Redesigning a 71-residue minibinder against an IPT/TIG domain-containing protein from Gordonia

The target is an IPT/TIG domain-containing protein from Gordonia, and the sequence used here may be one domain of it.

Target sequence: MHTSFTPARRAATAVLATGIALGGLVAVDSAADAAPRPTVSVSKTSNLNPNGEWLTVSGKGFSGKNFGIYVGLAQDNKYGPTKQNSFGETKWLKPNEIRGGKFTTRIKVKAVSGKINCKVNRCSIRTLSAHGVPDRTQDTKTPVSFRAF

Starting minibinder: MNNERFEEIYPAFEEYMMKFAKENNYKSTKEEYFNAGKEFFKETGIKATDEETKMMLVHFFMMKGPIVLGQ

Co-folded model of the target and the binder:
């Protein structure tokens, strides 16, 4: 694929598609061009209780588009946006929970859950577009670590 | 499918898919889950494309994957 993927938020992008003849705008998701880079703050990232710890996860600069995002704990060496079993505790935030590009939510995490084991593997709090939407602009990674049992 | 329609349909989809998973002792393949999802839409009369079924499944696996994929 060699259409204007150079992320040129530039006006030149609008000329590339034959859709101009339709009188409509043929553009990639314009929200992606205007959206700030998403960032995440996690209330505690080290010495987490391996039997369960409530974390507050806050985000800024998220698009609020499509179906919202997942926020969850994932094992780094298994992680992929389509690798659902790389996740332990995961929460879905709907678009209406992302207001002004911001959200605040709580998630309880454990060192071992599902198919992940954060006792012996590196793990991170991740965000990504929900429902398999291929938009990678909402991806974030915040490494976390658990204390020994 | 838009967010409102997704939210309207998904709870019943999830319940159906959890029954399917349990009946098959949590040993079903992703293809078998997809076929079960298509059967849900056929049985309920709700129109959904294959892509919409896949979207429902991604959510199902993300929310219930530790139970239904890791058995």
């Amino acid at each position: 694929m060699h259409t204007s993927f150079t992320p040129a938020r530039r006006a030149a992008t609008a000329v590339l598609a034959t859709g101009i003849a339709l009188g409509g705008l043929v553009a990639v998701d314009s929200a992606a061009d205007a959206a700030p880079r998403p960032t995440v703050s996690v209330s505690k990232t080290s010495n987490l209780n391996p039997n369960g710890e409530w974390l507050t996860v806050s985000g800024k600069g998220f698009s609020g588009k499509n179906f919202g995002i997942y926020v969850g704990l994932a094992q780094d060496n298994k992680y992929g946006p389509t690798k659902q079993n790389s996740f332990g505790e995961t929460k879905w935030l709907k678009p209406n929970e992302i207001r002004g590009g911001k959200f605040t939510t709580r998630i309880k995490v454990k060192a071992v859950s599902g198919k992940i084991n954060c006792k012996v593997n590196r793990c991170s709090i991740r965000t990504l577009s929900a429902h398999g939407v291929p938009d990678r602009t909402q991806d974030t990674k915040t490494p976390v670590s658990f204390r020994a049992f | 499918m838009n967010n409102e329609r997704f939210e309207e349909i998904y709870p019943a989809f999830e319940e159906y898919m959890m029954k399917f998973a349990k009946e098959n002792n949590y040993k079903s393949t992703k293809e078998e889950y997809f076929n079960a999802g298509k059967e849900f839409f056929k049985e309920t009369g709700i129109k959904a494309t294959d892509e919409e079924t896949k979207m429902m499944l991604v959510h199902f696996f993300m929310m219930k994957g530790p139970i239904v994929l890791g058995q």

Every structure here is a computed model, and every effect on binding is a computed estimate, not a laboratory result.

The first round tests K30Q/H59I on the starting design, which serves as the first parent. In the binder's second helix, Lys30 hydrogen-bonds to the target's Gln84. In the third helix, His59 hydrogen-bonds to target Tyr70 and lies against Tyr70, Trp92 and His131. The pair is predicted to be strongly damaging, so the parent stays as it is. The model no longer places either new residue reliably, so no replacement contacts can be read from it. Isoleucine cannot form histidine's side-chain hydrogen bond, which may contribute, but this round cannot separate the two mutations.

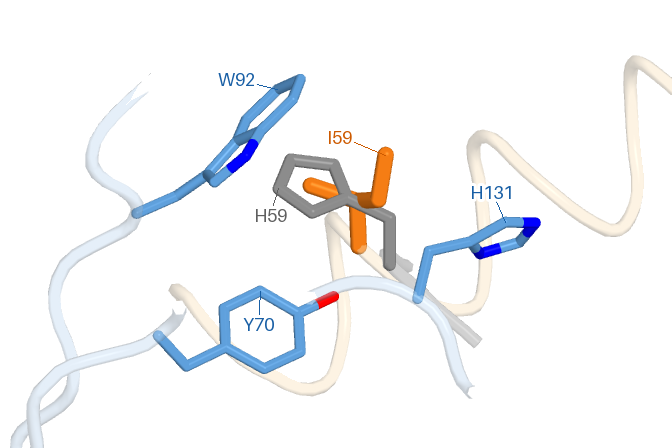
H59I, with the old side chain in gray, the new one in orange and target residues Tyr70, Trp92 and His131 in blue. Here and below, any dashes link polar atoms that lie close in one sampled model; the text follows the consensus of the predictions, so the two can differ.

The next round makes E7Q/P66G. Glu7, in the binder's first helix, forms a salt bridge with target Lys94 and rests against it. Pro66, in the loop after the third helix, touches target Gly114. Together the mutations are predicted to be tolerated, with no real change, and the parent is kept. Gln7 still lies against Lys94 and also reaches Trp92, while Gly66 has no lasting contact. Asn3 of the binder loses its hydrogen bond to the backbone of target Asn66. Glutamine gives up the charge but remains long and polar, which may be why so little changes.

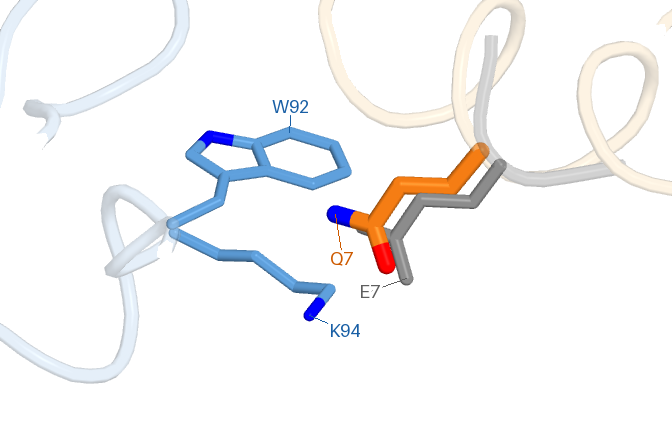
E7Q beside target residues Trp92 and Lys94.

F6S follows. Phe6, in the first helix, sits against target Phe67, Trp92 and His131. The mutation is predicted to be damaging, and Phe6 remains in the parent. Ser6 touches only Phe67. Elsewhere, the binder's Glu7 loses its contact and salt bridge with Lys94, although His59 gains a hydrogen bond to His131. Serine is probably too small to cover the aromatic surface that phenylalanine covers.

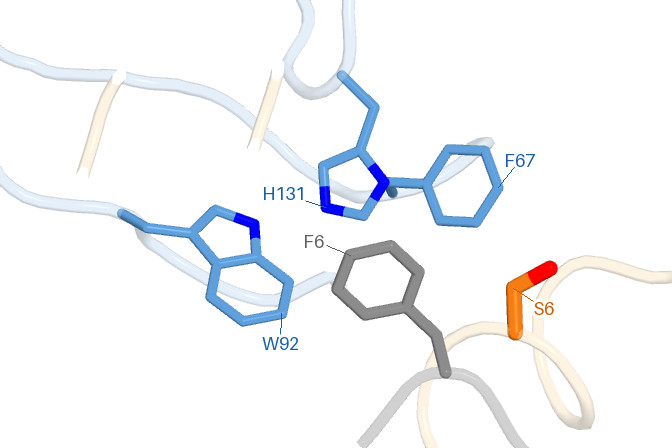
F6S with target residues Phe67, Trp92 and His131.

M1W changes the first residue of the binder, in the loop ahead of helix 1, where Met1 comes only marginally near target Phe67. The round is predicted to be damaging, and Met1 stays. Trp1 sits just as marginally near Phe67, and no other contact changes. The contacts therefore do not explain the result.

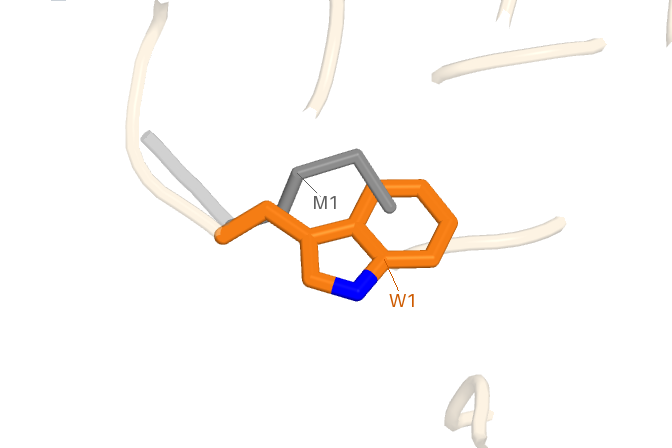
M1W at the start of the binder, with no target residue close enough to be drawn.

H59I now appears alone, with Lys30 intact. His59 again starts with its hydrogen bond to target Tyr70 and its contacts with Tyr70, Trp92 and His131. The single mutation is predicted to be strongly damaging, and the parent is unchanged. Once more the model gives no dependable placement for Ile59. This change is thus enough by itself for a large predicted loss, whatever K30Q might do. Isoleucine is greasy but neither aromatic nor able to hydrogen-bond through its side chain, a likely handicap here.

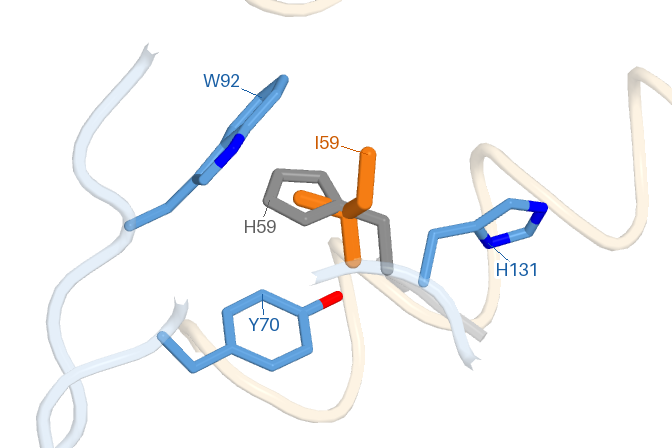
H59I as a single mutation, with target residues Tyr70, Trp92 and His131.

N2S alters the loop just before helix 1, where Asn2 has only a marginal contact with target Phe67. The mutation is predicted to be advantageous, and N2S is carried forward in a new parent. Ser2 gains nothing visible: its contact with Phe67 is as slight as before, and the binder's Phe6 no longer touches Phe67. The contacts offer no explanation for the improvement.

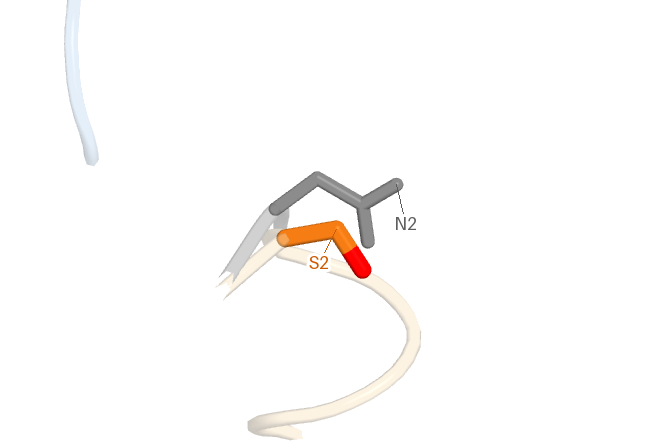
N2S in the loop before helix 1, with no target residue close enough to be drawn.

Position 6 returns with F6N. In the current parent, Phe6 lies against target Trp92 and His131. The mutation is predicted to be damaging, so the parent keeps Phe6. Asn6 touches Phe67 instead. Binder Glu7 loses its salt bridge with Lys94, and Met55 its contact with His131. As with serine, a small polar side chain seems a poor substitute for an aromatic ring against Trp92 and His131.

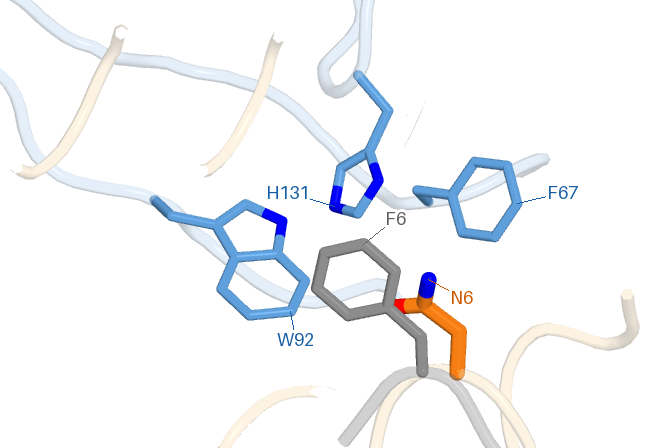
F6N with target residues Phe67, Trp92 and His131.

F6W keeps the aromatic character but enlarges the side chain that sits against target Trp92 and His131. It too is predicted to be damaging, and the parent stands. Trp6 retains both neighbors and adds Phe67, while binder residues Glu7 and Leu69 lose contacts with Trp92 and Asn85. More contact at position 6 does not bring a better prediction; the extra bulk may fit poorly.

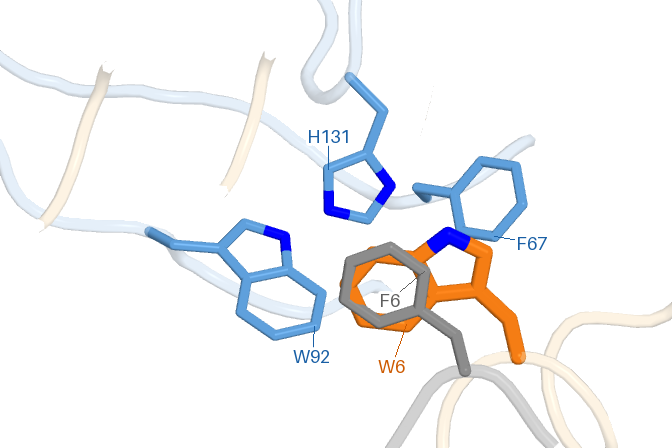
F6W with target residues Phe67, Trp92 and His131.

M62I/L69H pairs a helix 3 mutation with one in the C-terminal loop. Met62 lies against target Tyr70, Gln84 and Phe87, and Leu69 against Asn85. The combination is predicted to be strongly damaging and is not adopted. Ile62 keeps its three neighbors and adds Thr90, while His69 moves to Gly114 and Lys115. The whole binder shifts, and Lys30 loses its hydrogen bond to Gln84. That shift may matter more than the local contacts, but neither mutation can be blamed separately.

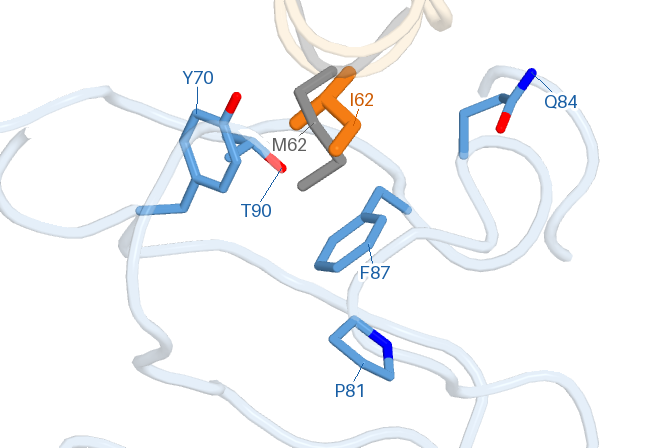
M62I with target residues Tyr70, Pro81, Gln84, Phe87 and Thr90.

M63Q changes a helix 3 residue, Met63, that rests on the target strands at Tyr70, Thr90 and Trp92. The mutation is predicted to be strongly damaging, and Met63 is retained. Gln63 holds no steady contact with the target. A plausible reason is that glutamine is too polar to replace methionine's greasy contact with this partly aromatic surface.

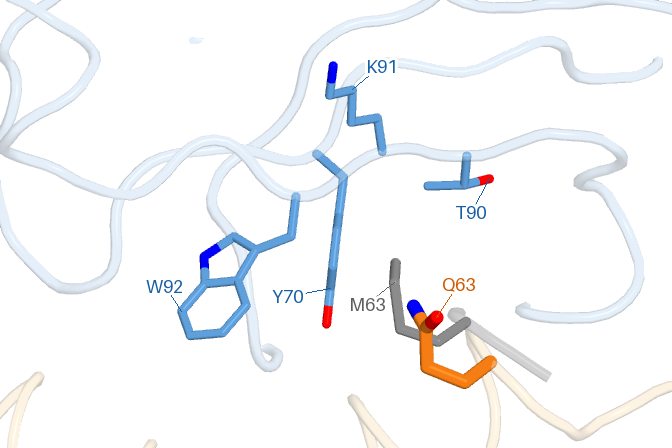
M63Q with target residues Tyr70, Thr90, Lys91 and Trp92.

V58L enlarges a helix 3 side chain that touches the target loop at His131 and Gly132. The mutation is predicted to be damaging, and Val58 remains. Leu58 keeps His131, gives up Gly132 and reaches Thr82. Around it, Leu69 exchanges its side-chain contact with Asn85 for a backbone hydrogen bond to Lys115. Both residues are greasy, so the added size is the likelier problem.

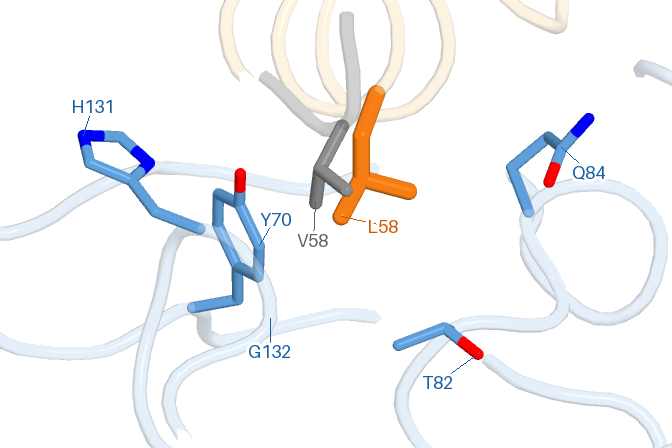
V58L with target residues Tyr70, Thr82, Gln84, His131 and Gly132.

N3L is on helix 1. Asn3 hydrogen-bonds through its side chain to the backbone of target Asn66 and touches Phe67. The mutation is predicted to be advantageous, and it joins N2S in the parent. Leu3 gives up that hydrogen bond but lies against Phe67, Trp92 and Pro95. A greasy side chain probably suits this greasy, partly aromatic patch better than a polar one.

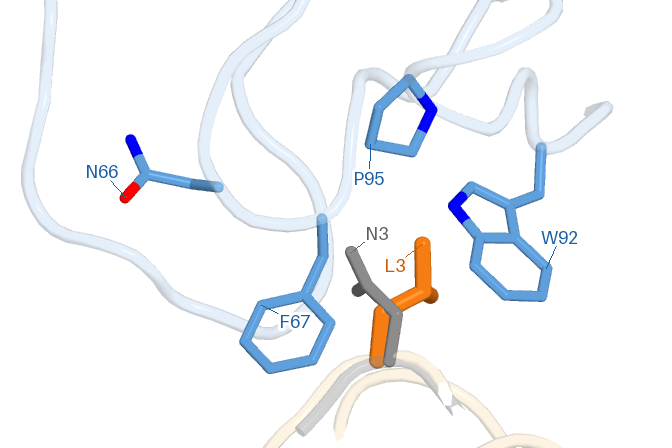
N3L with target residues Asn66, Phe67, Trp92 and Pro95.

F61L/P66I changes the end of helix 3 and the loop after it. Phe61 sits against target Gln84, and Pro66 against Gly88. The pair is predicted to be advantageous, and both mutations are carried forward. Leu61 still covers Gln84, while Ile66 is only loosely near Asn85 and Lys115. The neighboring loop changes more: Ile67 now meets Gly114 and Lys115, and the backbone of Val68 hydrogen-bonds to Asn85. These new loop contacts may account for the gain, though the round does not show which mutation matters.

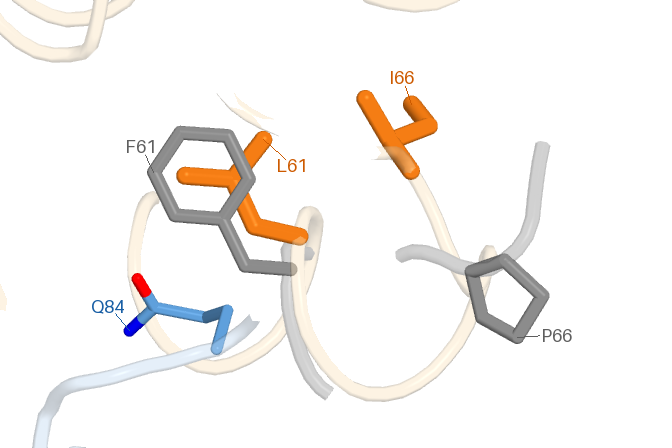
F61L and P66I, with the old binder laid onto the new pose and target residue Gln84 shown.

E7L/M55S removes a charge from helix 1 and a greasy side chain from helix 3. Glu7 has its salt bridge with target Lys94; Met55 lies against Phe67 and His131. Together they are predicted to be tolerated, leaving binding about the same, and the parent is not replaced. Leu7 turns to Trp92, and Ser55 hydrogen-bonds to the backbone of His131. These new contacts may offset the lost ones.

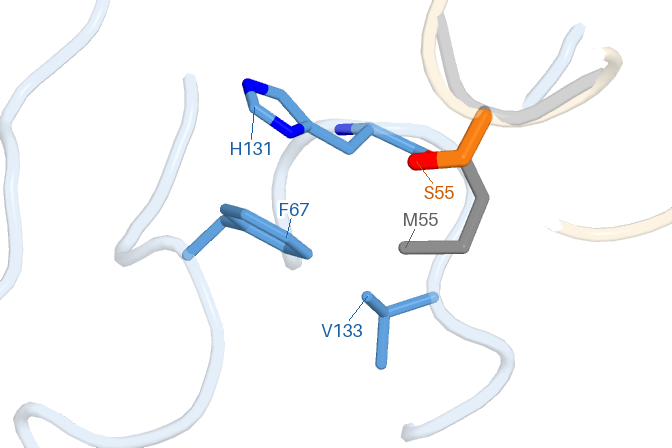
M55S with target residues Phe67, His131 and Val133.

L3I/M62Q revisits two positions. Leu3 touches target Phe67, Trp92 and Pro95; Met62 touches Tyr70, Phe87 and Thr90. The pair is predicted to be tolerated, with no clear gain or loss, and the parent is retained. Ile3 and Gln62 keep all of these neighbors, and Gln62 adds a hydrogen bond to Thr90. Preserved contacts fit the neutral result.

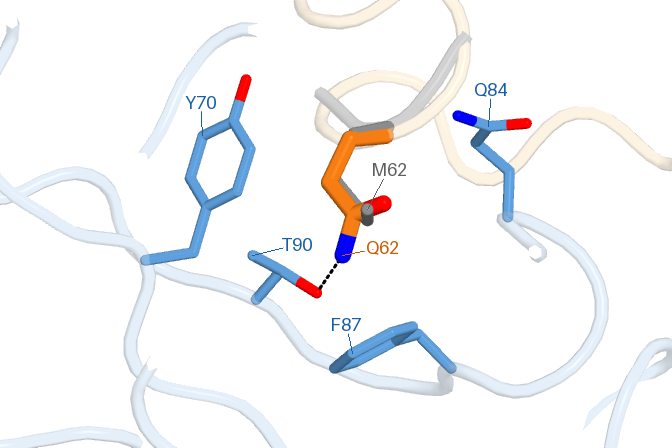
M62Q with target residues Tyr70, Gln84, Phe87 and Thr90.

Q71M changes the binder's final residue. Gln71 hydrogen-bonds through its side chain to the backbones of target Thr82, Gln84 and Asn85 and to the Gln84 side chain, and it lies against Lys83 and Asn85. The mutation is predicted to be damaging, and Gln71 stays. Met71 touches only Lys83. Methionine is a poor hydrogen-bonding residue, so it probably cannot make up for that network.

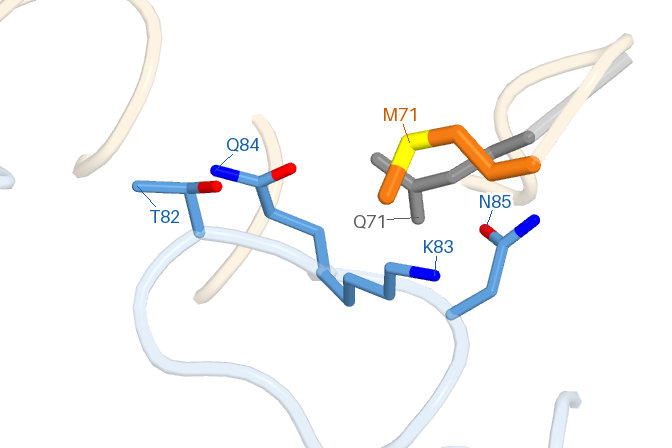
Q71M with target residues Thr82, Lys83, Gln84 and Asn85.

The best design overall is therefore the parent carrying N2S, N3L, F61L and P66I, which is predicted to bind far better than the starting minibinder.

Final minibinder: MSLERFEEIYPAFEEYMMKFAKENNYKSTKEEYFNAGKEFFKETGIKATDEETKMMLVHFLMMKGIIVLGQ

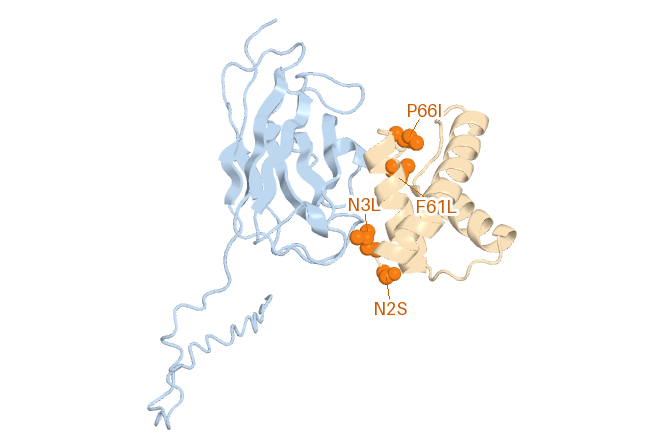
The whole final complex, with the target in pale blue, the binder in pale orange and the side chains that differ from the start as orange spheres.

For this target, the predictions favor a binder that covers the surface around Phe67, Tyr70, Trp92 and His131 with well-sized side chains. Position 6 calls for phenylalanine: serine, asparagine and tryptophan are all predicted to be damaging. Position 59 favors histidine over isoleucine, and position 63 favors methionine over glutamine. Position 3 does better with leucine than asparagine; isoleucine is tolerated there, though tested only alongside M62Q. Position 58 favors valine over the larger leucine.

At the binder's end, position 71 wants a side chain that can hydrogen-bond around Thr82, Gln84 and Asn85, as glutamine does. Leu61 and Ile66 are favored as a pair, with their separate shares unknown. The salt bridge from Glu7 to Lys94 looks dispensable, since glutamine and leucine are both tolerated at position 7, but each was tested with a second mutation. Positions 55 and 62 have likewise been tested only in pairs, so their preferences remain open. Near the binder's start, serine at position 2 is favored and tryptophan at position 1 is not, for reasons the contacts do not reveal.

What to avoid is polar replacement at positions 6 and 63, extra bulk at 6 and 58, and the loss of histidine at 59 or glutamine at 71.